# An antibody Fv against an EndoU-like nuclease domain

The target is a Phage-Barnase-EndoU-ColicinE5/D-RelE like nuclease 3 domain-containing protein from Eubacteriales, possibly one domain of it: MNNNIKPIINTPNIFSEYYEFISGYDYIYKSEGLVKHIEKRHPECIDYLSKLEEIISFPDYIGINPNEKEKSFELVKIFDANIQIGIKLDVSKDYLYVATLHTITNSKLQHRLKNGRLKKFDK

The starting Fv, with heavy and light variable domains: VH: QVQLVQSGAEVKKPGSSVKVSCKASGGTISYYIVGWVRQAPGQGLEWVGSVVPFFDMANYARKFQGRVTITADKSSNIAYMELTSLRFEDTAVYYCARRRITVPGITVTRIERFKIVWGQGTTVTVSS VL: QSALTQPPSASGSPGQSVTISCTGTYNNRGLLYRISWYQQHAGKVPKLMIFEASKRASGVPDRFSGSKSGNTASLTVSGLQAEDEADYYCSSFNSNNNTLVFGGGTKLTVL

Co-folded model of the target and the binder:
Amino acid sequence: MNNNIKPIINTPNIFSEYYEFISGYDYIYKSEGLVKHIEKRHPECIDYLSKLEEIISFPDYIGINPNEKEKSFELVKIFDANIQIGIKLDVSKDYLYVATLHTITNSKLQHRLKNGRLKKFDK
Amino acid sequence: QVQLVQSGAEVKKPGSSVKVSCKASGGTISYYIVGWVRQAPGQGLEWVGSVVPFFDMANYARKFQGRVTITADKSSNIAYMELTSLRFEDTAVYYCARRRITVPGITVTRIERFKIVWGQGTTVTVSS
Amino acid sequence: QSALTQPPSASGSPGQSVTISCTGTYNNRGLLYRISWYQQHAGKVPKLMIFEASKRASGVPDRFSGSKSGNTASLTVSGLQAEDEADYYCSSFNSNNNTLVFGGGTKLTVL
Repeated sequence: MNNNIKPIINTPNIFSEYYEFISGYDYIYKSEGLVKHIEKRHPECIDYLSKLEEIISFPDYIGINPNEKEKSFELVKIFDANIQIGIKLDVSKDYLYVATLHTITNSKLQHRLKNGRLKKFDK
Repeated sequence: QVQLVQSGAEVKKPGSSVKVSCKASGGTISYYIVGWVRQAPGQGLEWVGSVVPFFDMANYARKFQGRVTITADKSSNIAYMELTSLRFEDTAVYYCARRRITVPGITVTRIERFKIVWGQGTTVTVSS
Repeated sequence: QSALTQPPSASGSPGQSVTISCTGTYNNRGLLYRISWYQQHAGKVPKLMIFEASKRASGVPDRFSGSKSGNTASLTVSGLQAEDEADYYCSSFNSNNNTLVFGGGTKLTVL
């Protein structure tokens, strides 16, 4: 356990209106291995780590991956690229964390909007 | 059982300062947010500010920004609220309260997570 | 000043139901989320009754219920009893700056 872990941000109040399992979790953290995961799997996204607060505070879209068995949700923010982050509940450690950060194509974004996986975030 | 025990009543002159303490007895403040709420005579509840000792972070209501400092000492389990440049309208009962925050790997029951424990209140009277 | 508006008073007879409203006048920064309701008897510390708009705190009777629609939260007290006579406050937590706001309070009288 890393006692120096600090949260990314207070959990936006509105998120529990979308998904009740978020209720009661005051903070969203980075996962311990997130940076290394991105360096290995999505190196083009490294610079977006500094934008996590903006992505969480002001996403363009919100949704749930229907294939994910764990309680989770996803956020998409449009920059020069479409950035998706996945946020999961760690049941054993009882906290919310950013598990993934990667790009999605415009085609994939439109598909997920059409099939209802993602919906426009009501700011 | 956990109790929050606050320091005793204070009588202060305008322009002076007051520092109210809030000690957790039978428990800790380390994994909590400790808030300060005041109530002037015959008036409603008013949030002053809070501190999260684990992150060493404090937040203040805009009305008090610049006049209030809220701190905590995790080792002694005491939180403090200091209000400076006192005015007559600062006359109130000042309460501390604590609520559990979520910290990775430090789990609690849902009952404890949403439980709020209040201090008994500290009367601060500002008069000349 | 509070950004949450409550009626200053409400009343009902024993056995009746009373609903107390809490309306947000915020400018889209999420003030009306994580609504809590507190009961305060004269000379006593506040007691949490409802959290997250509709969830009863431990030991709170079923006759206290909360709901939310848009920018308005409601506390309903059914089967009024004399002991329900108290001041009631809503609060909203702003997670963007970790601040709390209380409504002005409602004095409930049991007739």

The heavy chain, mainly through CDR-H3, covers the target's Ser23–Asp26 loop, the strand residues Tyr27 and Tyr29, and Lys93–Tyr95. The light chain meets Asn10 and a helical stretch from Asn13 to Glu20. Binder residues are marked heavy or light and numbered sequentially along each chain; unmarked residues are the target's.

All structures and binding effects here are computed, not measured. Each mutant is built on, and compared with, the best design so far, called the incumbent.

## CDR-L3 and the tip of CDR-H3

Light F93M replaces a phenylalanine whose backbone hydrogen-bonds to Asn13. Predicted binding is essentially unchanged, and the starting design stays. Light Met93 only grazes Asn13, but light Asn94 gains a hydrogen bond to it, so neighbors may compensate.

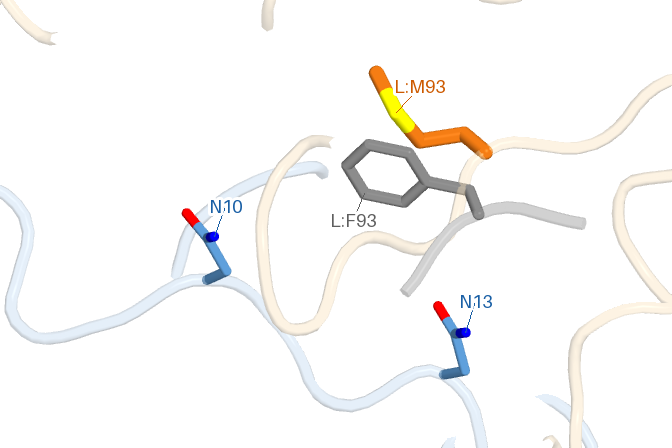
Light F93M near Asn10 and Asn13, with the old side chain gray, the new one orange and target residues blue. These views use one predicted model apiece and draw its polar contacts as dashes; the text counts only contacts that most of the models share.

The next mutant combines heavy T102H, heavy G105D and light R29F. Heavy Thr102 packs against Tyr25 and hydrogen-bonds to Asp26 and Tyr29, heavy Gly105 pairs backbone to backbone with Lys93, and light Arg29 hardly reaches the target. The combination is expected to hurt and is dropped. Heavy His102 bonds to Asp94 instead of Asp26, heavy Asp105 trades the backbone pairing for a salt bridge to Lys93, and light Phe29 remains peripheral. The new bonds may not repay the lost backbone ones.

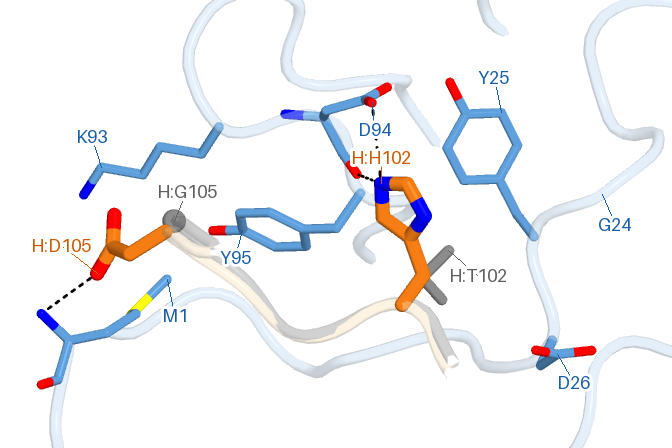
Heavy T102H and G105D among Tyr25, Asp26, Lys93 and Asp94.

## CDR-H3 along the Ser23–Asp26 loop

Heavy R113K changes an arginine that lies against Gly24 and Tyr25 and forms a salt bridge with Asp94. The modelled interface improves, and this mutant becomes the incumbent. Lysine keeps the salt bridge and the Gly24 contact while hydrogen-bonding to Tyr25. Its compact charged tip may fit here better than a broad guanidinium group.

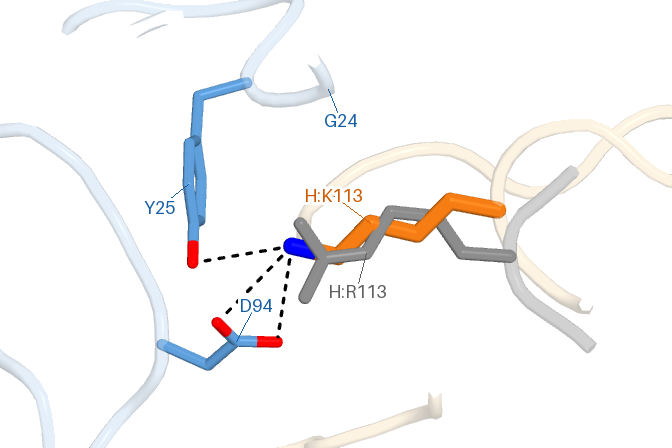
Heavy R113K beside Gly24, Tyr25 and Asp94.

Heavy F114L and light Y33N remove two aromatic rings, the first resting on Gly24 and the second on Ile14 and Glu17. The pair is predicted to impair binding and is discarded. Heavy Leu114 has no steady contact, light Asn33 hydrogen-bonds to Ser16, and the pose shifts, with heavy Thr102 losing bonds to Asp26. Glycine leaves backbone exposed, which a flat ring may cover better than leucine does, though neither edit is tested alone.

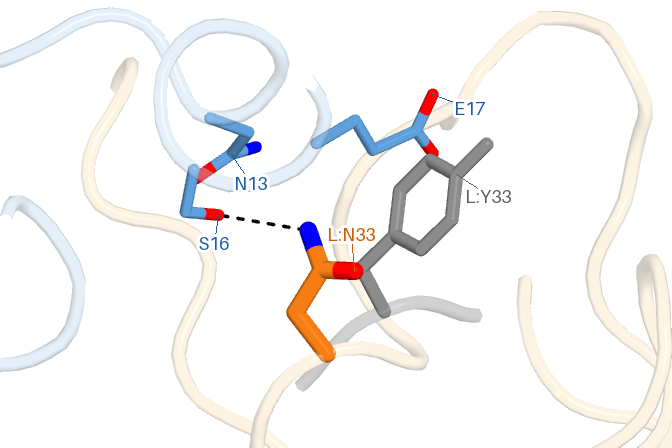
Light Y33N near Asn13, Ser16 and Glu17, with the old binder laid onto the new pose.

Heavy G105Y comes with heavy R110D. The glycine pairs with the Lys93 backbone, while the arginine, in the incumbent, forms a salt bridge with Glu20 and hydrogen-bonds to Ser23. The modelled interface deteriorates, so neither edit is kept. Heavy Tyr105 preserves the pairing, packs against Ile5 and Lys93, and bonds to Glu32, but heavy Asp110 loses its hold. Reversing the charge near acidic Glu20 is a plausible cost.

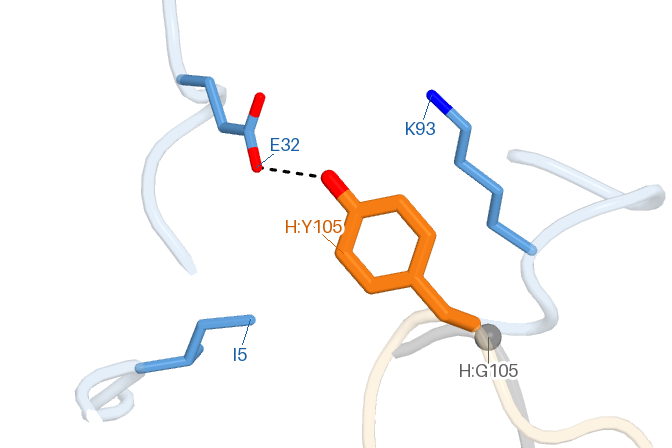
Heavy G105Y with Ile5, Glu32 and Lys93.

Heavy R110Y and F114E replace that same partner of Glu20 and Ser23, along with the ring over Gly24. This is expected to hurt severely, and the incumbent stands. Heavy Tyr110 merely brushes Ser23, and heavy Glu114 scarcely meets Gly24. Two adjacent holds vanish together, and the added negative charge probably suits this acidic surface poorly.

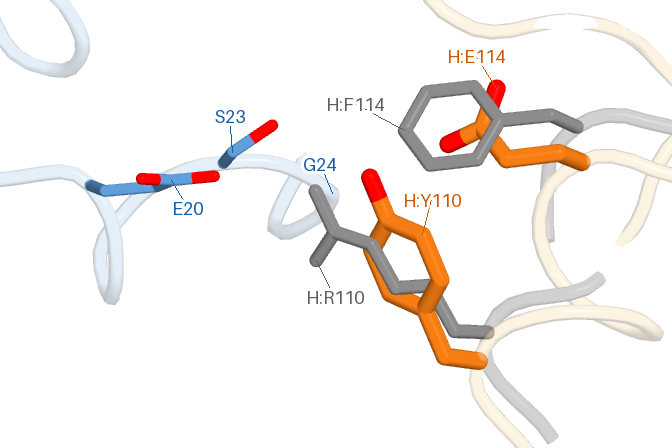
Heavy R110Y and F114E facing Glu20, Ser23 and Gly24.

## The central contacts and their surroundings

Heavy T102P is paired with light N96E. The threonine touches Tyr25 and bonds to Asp26 and Tyr29, whereas the asparagine has no lasting contact. Together they are predicted to improve binding, and both enter the incumbent. In a shifted pose, heavy Pro102 packs along Tyr25, Asp26 and Tyr27 and keeps the backbone bond to Tyr29. Light Glu96 lies against Pro12 and Asn13, bonding to the latter's backbone and side chain. Proline may brace the loop and offset the lost Asp26 bonds through packing, while glutamate adds reach; their shares cannot be separated.

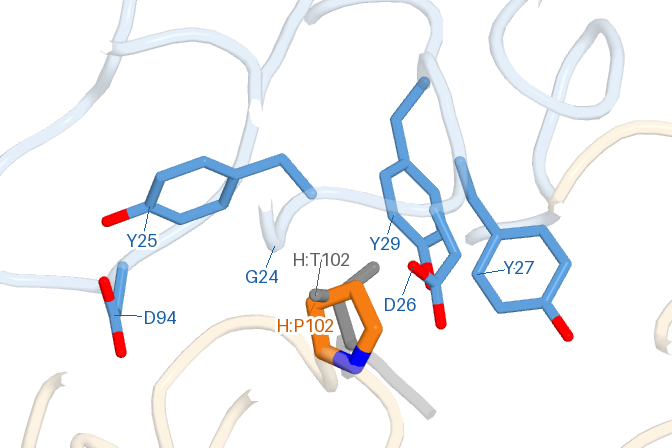
Heavy T102P beside Tyr25, Asp26, Tyr27 and Tyr29.

Heavy Y31N alters a residue with no steady target contact, and heavy R99K alters one that forms a salt bridge with Asp26. The expected effect is neutral, and the edits are not adopted. Heavy Asn31 stays clear of the target and heavy Lys99 retains the bridge, suggesting that either positive side chain serves.

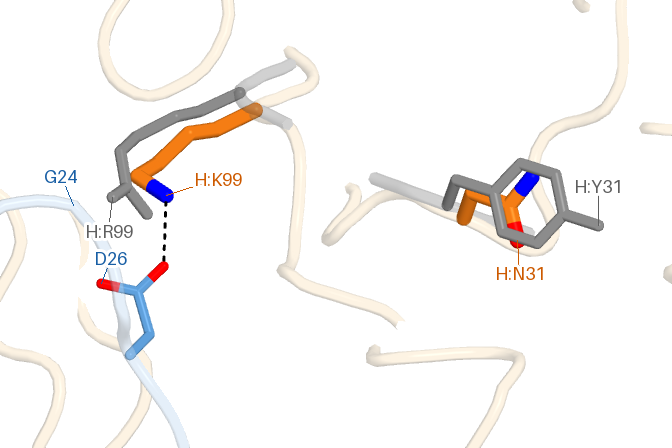
Heavy R99K and Y31N, with Gly24 and Asp26 drawn.

Heavy T28S, heavy K115D and light I35L all change residues that make no stable contact with the target. The modelled interface deteriorates, and the mutant is set aside. The replacements make none either, although light Asn98 loses its hydrogen bond to Asn10. The contacts do not readily explain the result; altered charge or loop support could contribute.

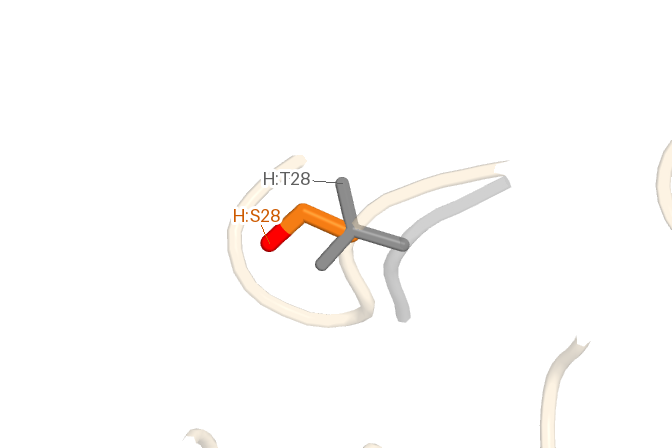
Heavy T28S, with no target residue close enough to draw.

## The light chain at the helix, with heavy-chain neighbors

Light R29P and E96N come next. By now light Arg29 packs against Ile14 and Glu17, forms a salt bridge with Glu17 and bonds to the Asp122 backbone, while light Glu96 holds Pro12 and Asn13. The mutant is predicted to impair binding greatly and is rejected. Neither replacement keeps a steady contact. Both positions probably need long polar side chains to reach the target in this pose, and proline may also distort CDR-L1.

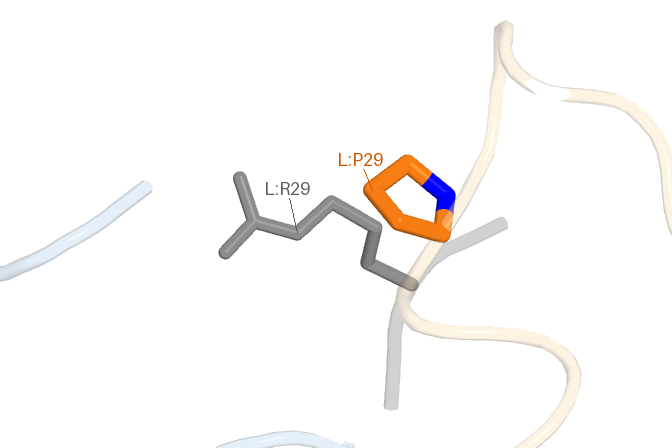
Light R29P, with the old binder laid onto the new pose and no target residue near enough to draw.

Heavy F55N joins light S95A and E96D. Heavy Phe55 packs against Pro7 and Tyr27; light Ser95 bonds to Asn10, Thr11 and Asn13 and touches Asp26; light Glu96 covers Pro12 and Asn13. These edits are expected to hurt and are not retained. Heavy Asn55 loses contact, light Ala95 keeps only its backbone bonds, and light Asp96 holds Asn13 but misses Pro12. Losing a ring, a hydroxyl and some reach could each contribute.

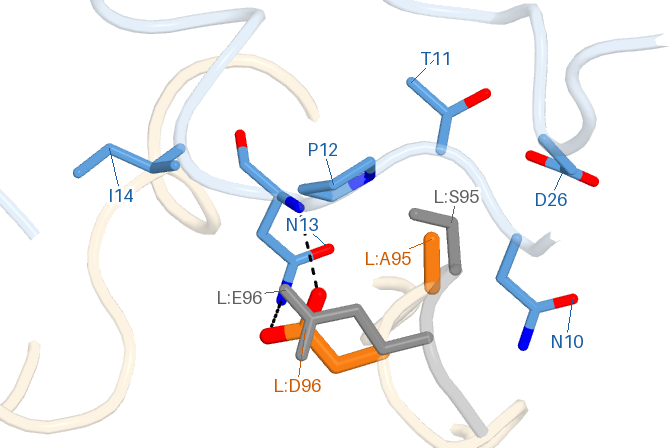
Light S95A and E96D near Asn10, Thr11, Pro12 and Asn13.

Heavy E112Q changes a residue with no regular contact, while light Y33T removes a ring now lying across Ser16, Glu17 and Glu20. The modelled interface is about as good as before, so the incumbent remains. Heavy Gln112 is likewise unengaged, and light Thr33 hydrogen-bonds to Ser16 and packs against Glu17. A small polar residue seems able to stand in for the ring in this setting.

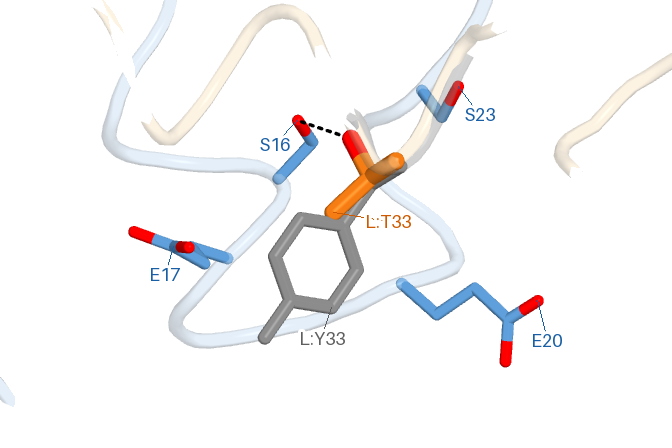
Light Y33T alongside Ser16, Glu17, Glu20 and Ser23.

Heavy I101T and light G30V replace an isoleucine that rests on Tyr27 and a glycine that skims the helix from Asn13 to Glu17. Binding is predicted to be impaired, and both are dropped. Heavy Thr101 hardly reaches Tyr27. Light Val30 packs against Asn13 and Ile14, but light Arg29 and Arg34 lose packing there. Valine may crowd its neighbors, while threonine offers less hydrophobic surface.

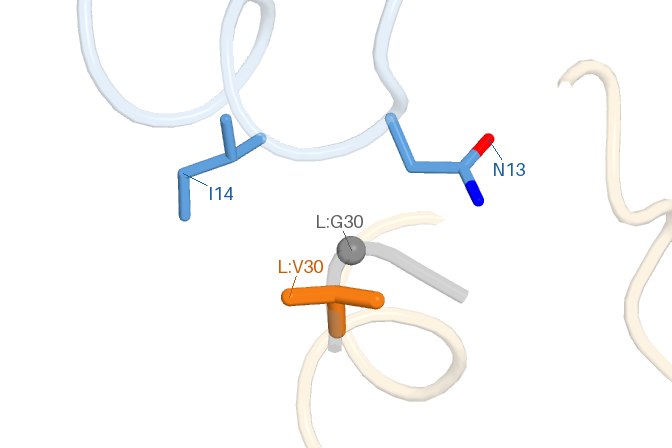
Light G30V near Asn13 and Ile14, with the old binder laid onto the new pose.

Heavy V103I is combined with light Y33T and I35L. Heavy Val103 only grazes Tyr29 and Lys93, light Tyr33 spans Ser16, Glu17 and Glu20, and light Ile35 has no steady contact. The trio is expected to help and becomes the incumbent. Heavy Ile103 and heavy Ile106 now pack against Met1, light Thr33 bonds to Ser16, and light Leu35 remains away from the target. Heavy Ile101 and Pro102 leave Tyr27, gaining Asp26 and Gly24 respectively. The Met1 packing is a plausible source of the gain, since each light edit appeared earlier in a mutant that did not improve, but heavy V103I is never isolated.

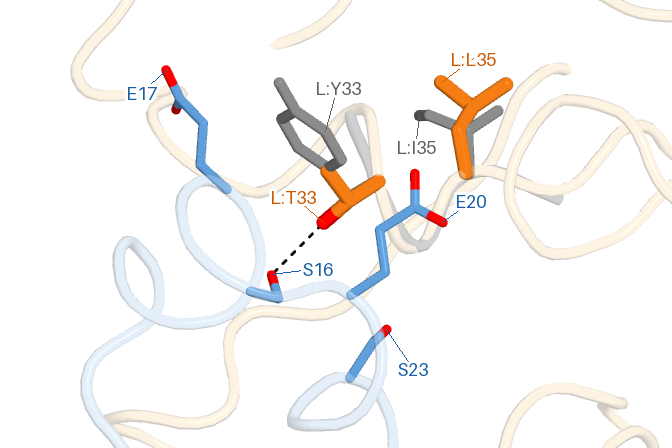
Light Y33T and I35L, with Ser16, Glu17, Glu20 and Ser23 drawn.

## What the target wants

The best design carries heavy T102P, V103I and R113K with light Y33T, I35L and N96E. Its interface is confidently modelled, and it is predicted to bind far better than the start.

Its sequence: VH: QVQLVQSGAEVKKPGSSVKVSCKASGGTISYYIVGWVRQAPGQGLEWVGSVVPFFDMANYARKFQGRVTITADKSSNIAYMELTSLRFEDTAVYYCARRRIPIPGITVTRIEKFKIVWGQGTTVTVSS VL: QSALTQPPSASGSPGQSVTISCTGTYNNRGLLTRLSWYQQHAGKVPKLMIFEASKRASGVPDRFSGSKSGNTASLTVSGLQAEDEADYYCSSFNSENNTLVFGGGTKLTVL

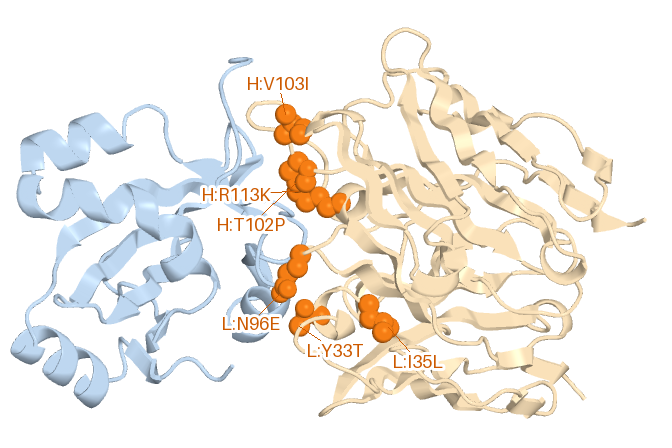
The final complex, with the target pale blue, the binder pale orange and side chains that differ from the start as orange spheres.

The predictions favor positive side chains facing the target's acids: lysine at heavy 113 for Asp94, arginine or lysine at heavy 99 for Asp26, and arginine at heavy 110 and light 29 near Glu20 and Glu17. They favor rings at heavy 55 over Pro7 and Tyr27 and at heavy 114 over Gly24, with a nonpolar Ile-Pro-Ile-Pro run at heavy 101–104 against the Gly24–Asp26 segment, Met1, Tyr29 and Tyr95. Around Asn13, they favor hydrogen bonding from light Ser95 and the long light Glu96, while threonine at light 33 suffices for Ser16.

They argue against acids at heavy 110 or 114, shorter side chains at light 29 or 96, and added bulk at light Gly30 or heavy Gly105, even when it brings new contacts. Only heavy R113K improves the prediction as a lone edit, so the other preferences are inferred from combinations.